The target was methenyltetrahydrofolate cyclohydrolase from Alphaproteobacteria.

Target sequence: MINSIDPAKDVDGFHISNVGLLGTGQKSMVPCTPLGCLMMLRDHHGSLSGMDAVVIGRSNIVGKPMAQLLLGDSCTVTIAHSRTKDLPDVVRRADIVVAAVGRPEMVPGDWIKEGATVIDVGINRIERDGKNKLVGDVDYASAAARAGAITPVPGGVGPMTIACLLANTLTACCRANKLPEPEGLTA

Starting minibinder sequence: VYVWDEETLLRIVLKFYRQIFRLLLKLAKYDKDKAEKIRKKVDKEWKKYIKEYFKERKERRKKR

Co-folded model of the target and the binder:
Amino acid sequence: MINSIDPAKDVDGFHISNVGLLGTGQKSMVPCTPLGCLMMLRDHHGSLSGMDAVVIGRSNIVGKPMAQLLLGDSCTVTIAHSRTKDLPDVVRRADIVVAAVGRPEMVPGDWIKEGATVIDVGINRIERDGKNKLVGDVDYASAAARAGAITPVPGGVGPMTIACLLANTLTACCRANKLPEPEGLTA
Amino acid sequence: VYVWDEETLLRIVLKFYRQIFRLLLKLAKYDKDKAEKIRKKVDKEWKKYIKEYFKERKERRKKR
């Protein structure tokens, strides 16, 4: 099903040819959520080269493409997940933590290296004190006490994903019309 | 701790929209009708983003 979609019109970047191009460092359409995360990281750090990054989550929509983008910016990248042995220790080594597991507040502050950058991709609806609340995959209060930079939930990654969807739509139109693509809007 | 707060995210998003606007001007040189269709789509998605953003702020204020 997904492989029958024209890769040039794949604005969400899920077509298998776009996944393969991304994995080999070739020009492709980047999935919106990981692209948004990359733009935030680049805006904050300038260069990511040589940083230790951990991506918690191995999904085809976020975790894997995020790891490929970080690798493309010359990070040392670890992909971690629910089966990872000693997960707290694996996360604690990283300068950049991307939490994309879909587990409410799973990542506490004591997993965060002092001064690390924390990107919380999760959006989880929970009940707290009888009220519905949106939280991320990271325990924000404890992580913010350790982190050097952190995304909130709500806010943070969500608005960037929408901006990146618009950028990918325009990029697809440029490719279809053989026009110059915008700089810095794709990987 | 640095926080990607609403003001910071808006700054980053506006930087993207400046690039999008420049690209729309280039496209208009080749196909005015297509450029206008894309501009309308961009405006529509931007209005949805703003609507959802202010909806979220209203819900937080009601819960105070």
């Amino acid at each position: 099903m997904i492989n029958s979609i024209d890769p040039a019109k794949d604005v969400d970047g899920f077509h298998i040819s776009n996944v393969g191009l991304l994995g080999t460092g070739q020009k492709s359409m980047v999935p919106c959520t990981p692209l948004g995360c990359l733009m935030m990281l680049r805006d904050h750090h300038g260069s990511l080269s040589g940083m230790d990054a951990v991506v918690i989550g191995r999904s085809n929509i976020v975790g894997k493409p995020m790891a490929q983008l970080l690798l493309g910016d010359s990070c040392t990248v670890t992909i971690a997940h629910s089966r990872t042995k000693d997960l707290p220790d694996v996360v604690r080594r990283a300068d950049i933590v991307v939490a994309a597991v879909g587990r409410p507040e799973m990542v506490p502050g004591d997993w965060i290296k002092e001064g690390a950058t924390v990107i919380d991709v999760g959006i989880n609806r929970i009940e707290r004190d009888g009220k519905n609340k949106l939280v991320g995959d990271v325990d924000y209060a404890s992580a913010a006490a350790r982190a050097g930079a952190i995304t909130p939930v709500p806010g943070g990654v969500g608005p960037m994903t929408i901006a990146c969807l618009l950028a990918n739509t325009l990029t697809a139109c440029c490719r279809a019309n053989k026009l110059p693509e915008p700089e810095g809007l794709t990987a | 701790v640095y926080v990607w707060d609403e003001e910071t995210l808006l700054r980053i998003v506006l930087k993207f929209y400046r690039q999008i606007f420049r690209l729309l001007l280039k496209l208009a040189k080749y196909d005015k009708d297509k450029a206008e269709k894309i501009r309308k789509k961009v405006d529509k998605e931007w209005k949805k983003y703003i609507k959802e953003y202010f909806k979220e702020r209203k819900e937080r204020r009601k819960k105070r």

All structures and binding outcomes here were predicted from a model of the interface, not measured.

## Step 1: Position 12

The first substitution was I to R at position 12, in helix 1 of a binder that had no reliable placement on the target. In this model, it appeared to leave binding no better or worse. The variant could not be placed either, so no contacts explained the result. The starting design remained the incumbent.

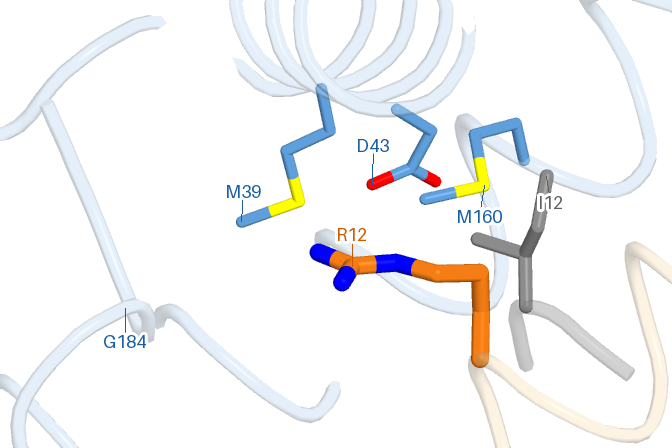
I to R at position 12, with the old side chain gray, the new one orange, and target M39, D43, M160 and G184 blue. These views use one predicted model apiece and draw its polar contacts as dashes; the text goes by what most predictions agree on, which may be fewer bonds.

## Step 2: Position 45

E to L at position 45 replaced a helix 2 glutamate with no assignable contacts. The substitution was predicted to improve binding and was carried forward. The binder now adopted a defined pose, with its L45 against target L166. Removing a charge beside that hydrophobic residue probably helped.

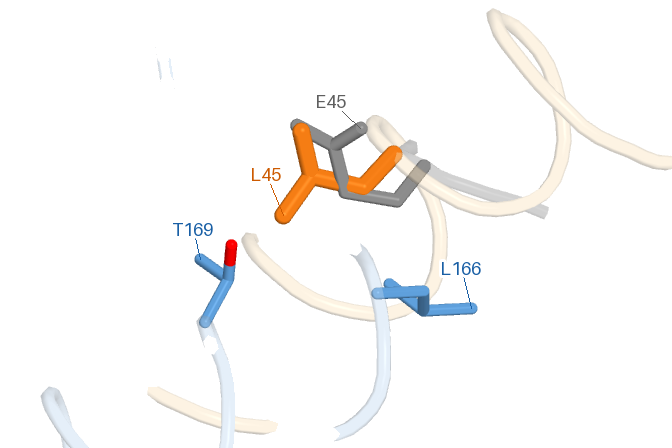
E to L at position 45 near target L166 and T169, with the old binder overlaid on the new pose.

## Step 3: Position 9

L to G at position 9 removed a helix 1 side chain that touched target M40, G156 and M160. Relative to the incumbent, the variant was modelled as an equivalent binder and was not kept. Glycine only grazed target M160, and helix 2 lost some packing. A new backbone hydrogen bond from binder W4 to target I150 may have compensated.

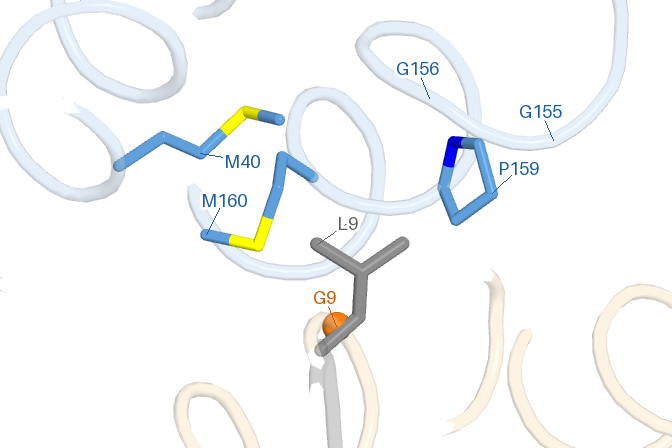
L to G at position 9, with target M40, G156, P159 and M160.

## Step 4: Position 3

V to L at position 3 altered an N-terminal loop residue resting on target P152. On this prediction, binding would be weaker, so valine stayed. The binder no longer had a dependable pose, suggesting that leucine's shape fitted this loop poorly.

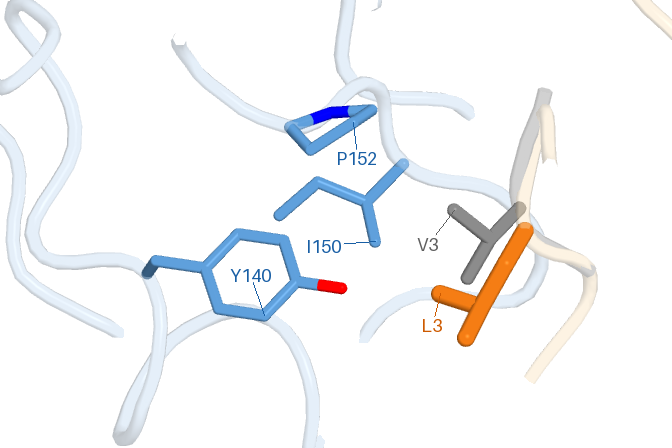
V to L at position 3, with target Y140, I150 and P152.

## Step 5: Position 20

I to V at position 20 shortened a helix 1 side chain lying against target L170. Predicted binding was preserved, and the incumbent stood. Valine still reached target L170, so the extra methyl group seemed dispensable.

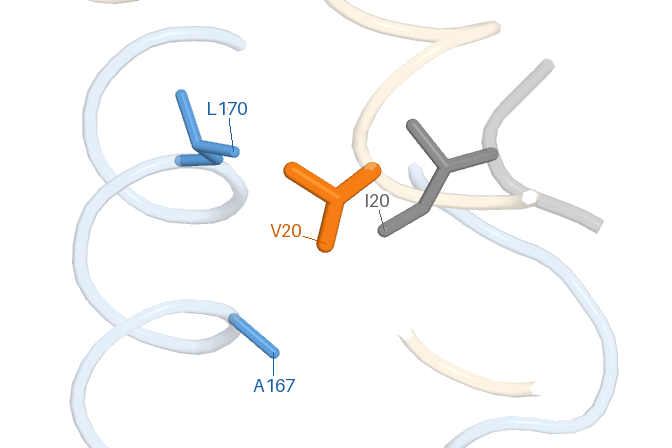
I to V at position 20, with target A167 and L170.

## Step 6: Position 12

I to M at position 12 changed a residue touching target M40, D43 and M160. In this model, the binder appeared neither better nor worse, and isoleucine was retained. Methionine met the same partners, while gains and losses elsewhere may have cancelled out.

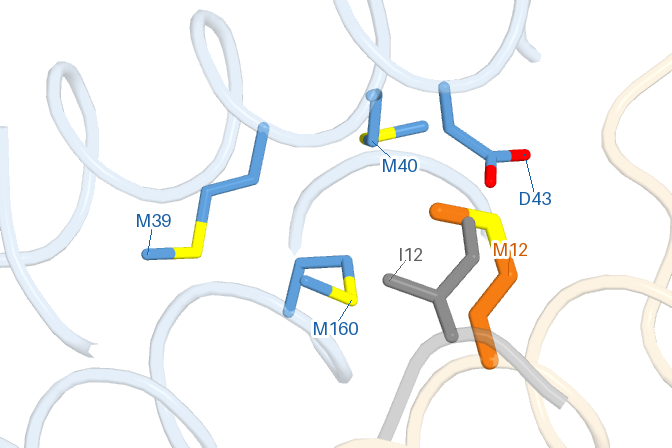
I to M at position 12, with target M39, M40, D43 and M160.

## Step 7: Positions 2, 41 and 45

This step combined Y to F at position 2, K to T at position 41 and L to A at position 45. In the binder's loop, Y2 touched target H44 and A149 and made backbone hydrogen bonds with G148 and I150. In its second helix, K41 had no steady partner and L45 met target L166.

Together, the substitutions had no appreciable effect on predicted binding, and none was kept. Contacts at all three positions were unchanged. That alanine still reached target L166 hinted that losing glutamate had mattered more in step 2 than gaining leucine's bulk.

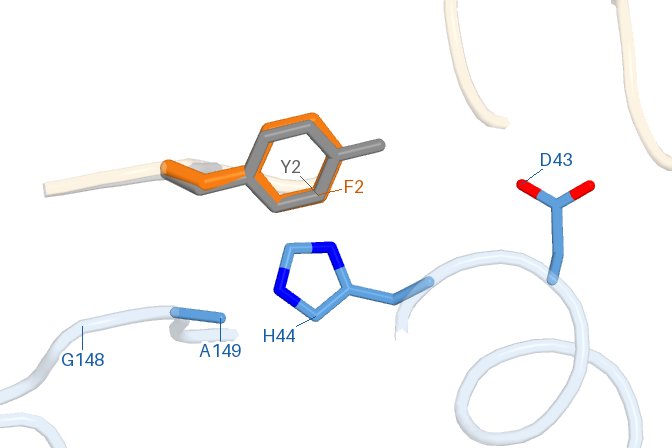
Y to F at position 2, with target D43, H44, G148 and A149.

## Step 8: Position 9

L to V at position 9 trimmed the leucine contacting target M40, G156 and M160. The result was a better predicted binder and became the incumbent. Valine sat against target G156 and P159, while binder Y30 and K34 reached target P180 and N177, respectively.

A compact side chain may have let the helices settle while preserving packing that glycine could not. Binder W4 also formed its backbone bond to target I150, but that had appeared in neutral steps too.

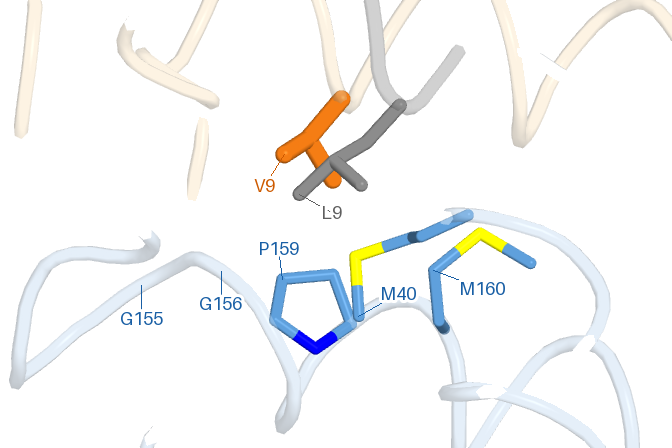
L to V at position 9, with target M40, G156, P159 and M160.

## Step 9: Position 3

V to I at position 3 enlarged the loop residue on target P152. On this prediction, binding would be about the same, so valine remained. Isoleucine brushed target Y140, I150 and P152. Unlike leucine, valine and isoleucine branch at the beta carbon, which may have supported an extended backbone here.

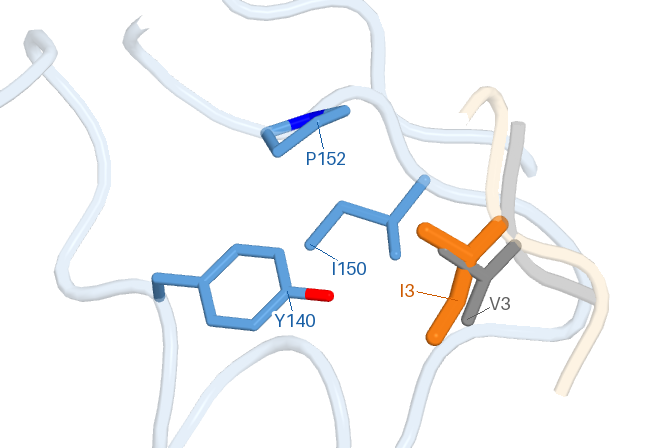
V to I at position 3, with target Y140, I150 and P152.

## Step 10: Positions 1, 16 and 37

V to Q at position 1, F to M at position 16 and K to M at position 37 came together. The binder's terminal V1 touched target A147, G148 and A149. Its F16, in helix 1, lay on target A163, C164, A167 and L185, and its K37, in helix 2, had no lasting contact.

Predicted binding was greatly improved, and all three entered the incumbent. Glutamine hydrogen-bonded to the target backbone at A144 and A147. Binder M16 nestled against target M39, A163 and C164, and binder M37 grazed target N177. The new polar bonds or methionine's flexibility could have helped, but no substitution was tested alone.

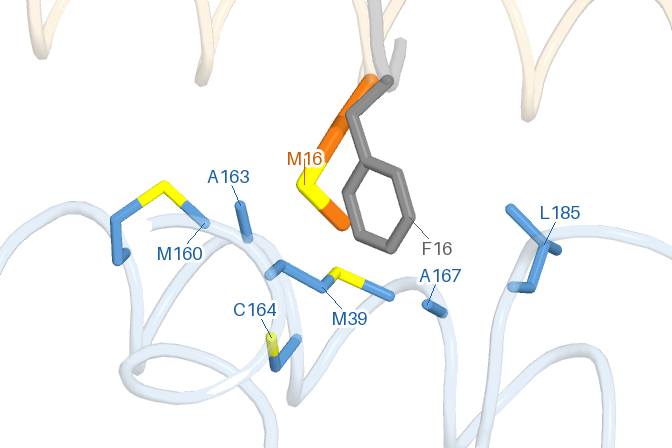
F to M at position 16, with target M39, A163, C164, A167 and L185.

## Step 11: Position 53

Y to F at position 53 removed the hydroxyl from a helix 2 tyrosine touching target G155 and P159. In this model, it appeared to leave the binder far worse at binding, and it was dropped. Phenylalanine kept only target P159, while binder Y17 and L23 lost target L166 and L185, respectively, despite gains nearer the N-terminus. The hydroxyl may have helped seat the binder, although no hydrogen bond was identified to explain so large an effect.

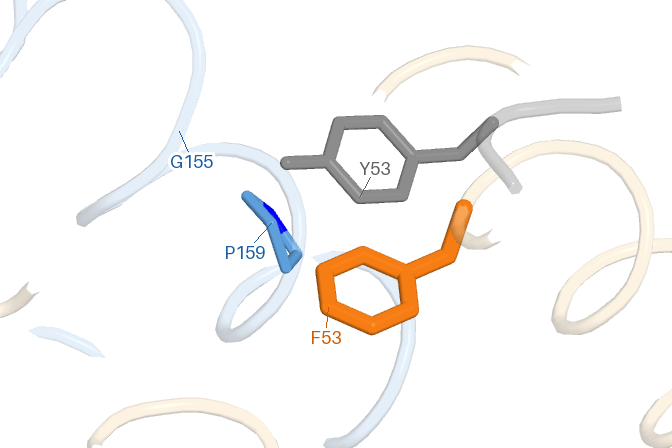
Y to F at position 53, with target G155 and P159.

## Step 12: Position 2

Y to W at position 2 replaced a tyrosine that now touched target H44 and shared a backbone hydrogen bond with G148. The substitution impaired predicted binding and was discarded. Tryptophan contacted target H44 and A149 but lacked the hydrogen bond, perhaps because its larger ring displaced the loop.

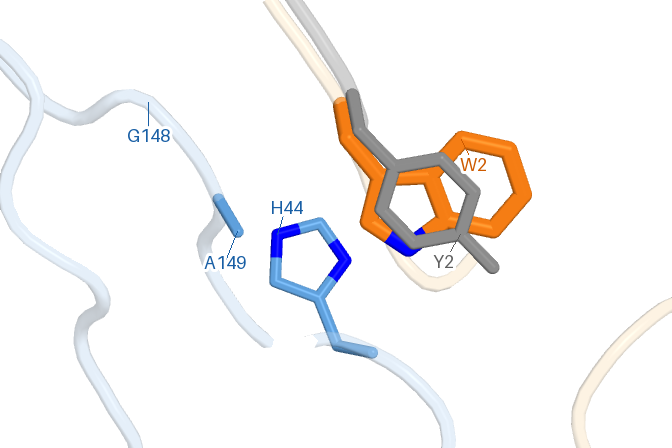
Y to W at position 2, with target H44, G148 and A149.

## Step 13: Positions 6, 23 and 41

This step joined E to R at position 6, L to I at position 23 and K to R at position 41. In binder helix 1, E6 touched target G155, and L23 touched target P182 and L185. Binder K41 skimmed target C173.

Relative to the incumbent, this was a much poorer predicted binder and was set aside. Binder R6 had no steady contact, I23 added target L170, and R41 grazed target T169. As in step 11, binder Y17 lost target L166, suggesting a shift of helix 1 that could not be traced to any one substitution.

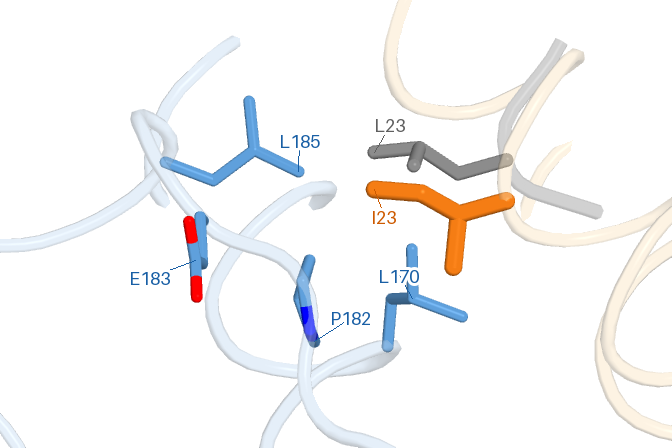
L to I at position 23, with target L170, P182, E183 and L185.

## Step 14: Position 27

L to Q at position 27 changed a helix 1 leucine lying on target C174 and P180. On this prediction, binding would be weaker, so leucine stayed. Glutamine touched target C174 and L179 and hydrogen-bonded to the P180 backbone. That bond probably did not repay the cost of moving an amide from water into a nonpolar patch.

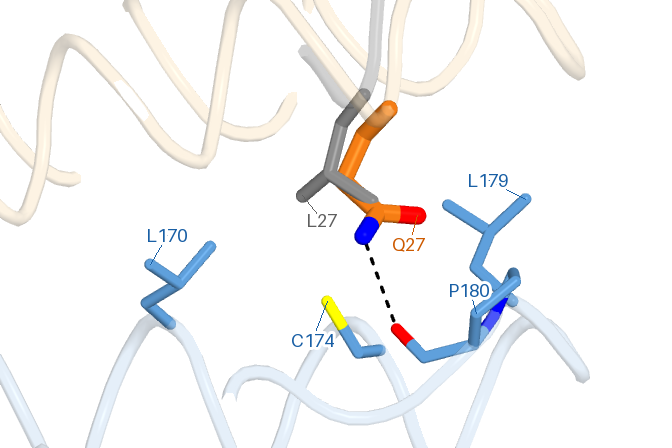
L to Q at position 27, with target L170, C174, L179 and P180.

## Step 15: Position 2

Y to F at position 2, this time alone, altered the tyrosine that touched target H44 and was backbone-bonded to G148. Predicted binding was improved, giving a new incumbent. Phenylalanine only brushed target Y140, and binder L45 lost target L166, so these contacts did not explain the gain. Binder V3 now lay on target H44 and A149, suggesting that the loop had shifted. The different background or accompanying substitutions may explain the neutral result in step 7.

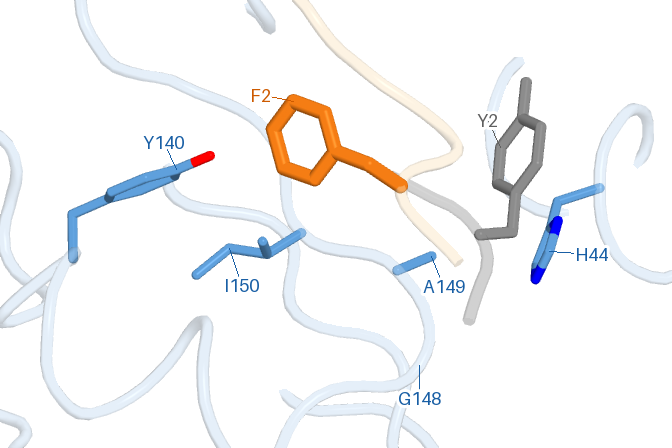
Y to F at position 2, with target H44, Y140, G148, A149 and I150.

## What the predictions favored

The design from step 15 was the best overall, predicted to bind far better than the start. It carried the new residues Q1, F2, V9, M16, M37 and L45.

Final sequence: QFVWDEETVLRIVLKMYRQIFRLLLKLAKYDKDKAEMIRKKVDKLWKKYIKEYFKERKERRKKR

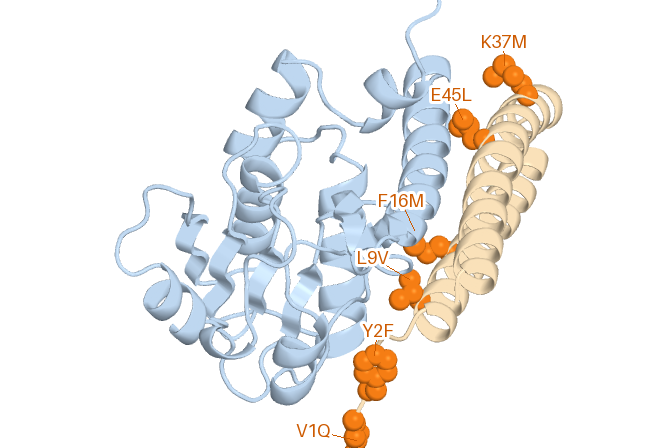
The final complex, with the target pale blue, the binder pale orange and side chains that differ from the start as orange spheres.

The predictions favored a largely hydrophobic face along the target's helical surface. Binder V13, M16, Y17, I20 and L24 covered target residues from P159 to L170, joined from helix 2 by I38, V42, W46 and Y49. Binder W4 lay among target M40, H44, I119 and I150. Many of these binder positions were never varied, so their roles rested on modelled contacts alone.

Among the tested binder positions, the predictions favored phenylalanine at 2, a beta-branched residue at 3, compact valine at 9, leucine at 27, a nonpolar residue at 45 and tyrosine at 53. Q1, M16 and M37 were favored as a group, and positions 12 and 20 tolerated conservative hydrophobic changes. The predictions argued against tryptophan at 2, leucine at 3, glutamine at 27, glutamate at 45, phenylalanine at 53, and the combination of R6, I23 and R41.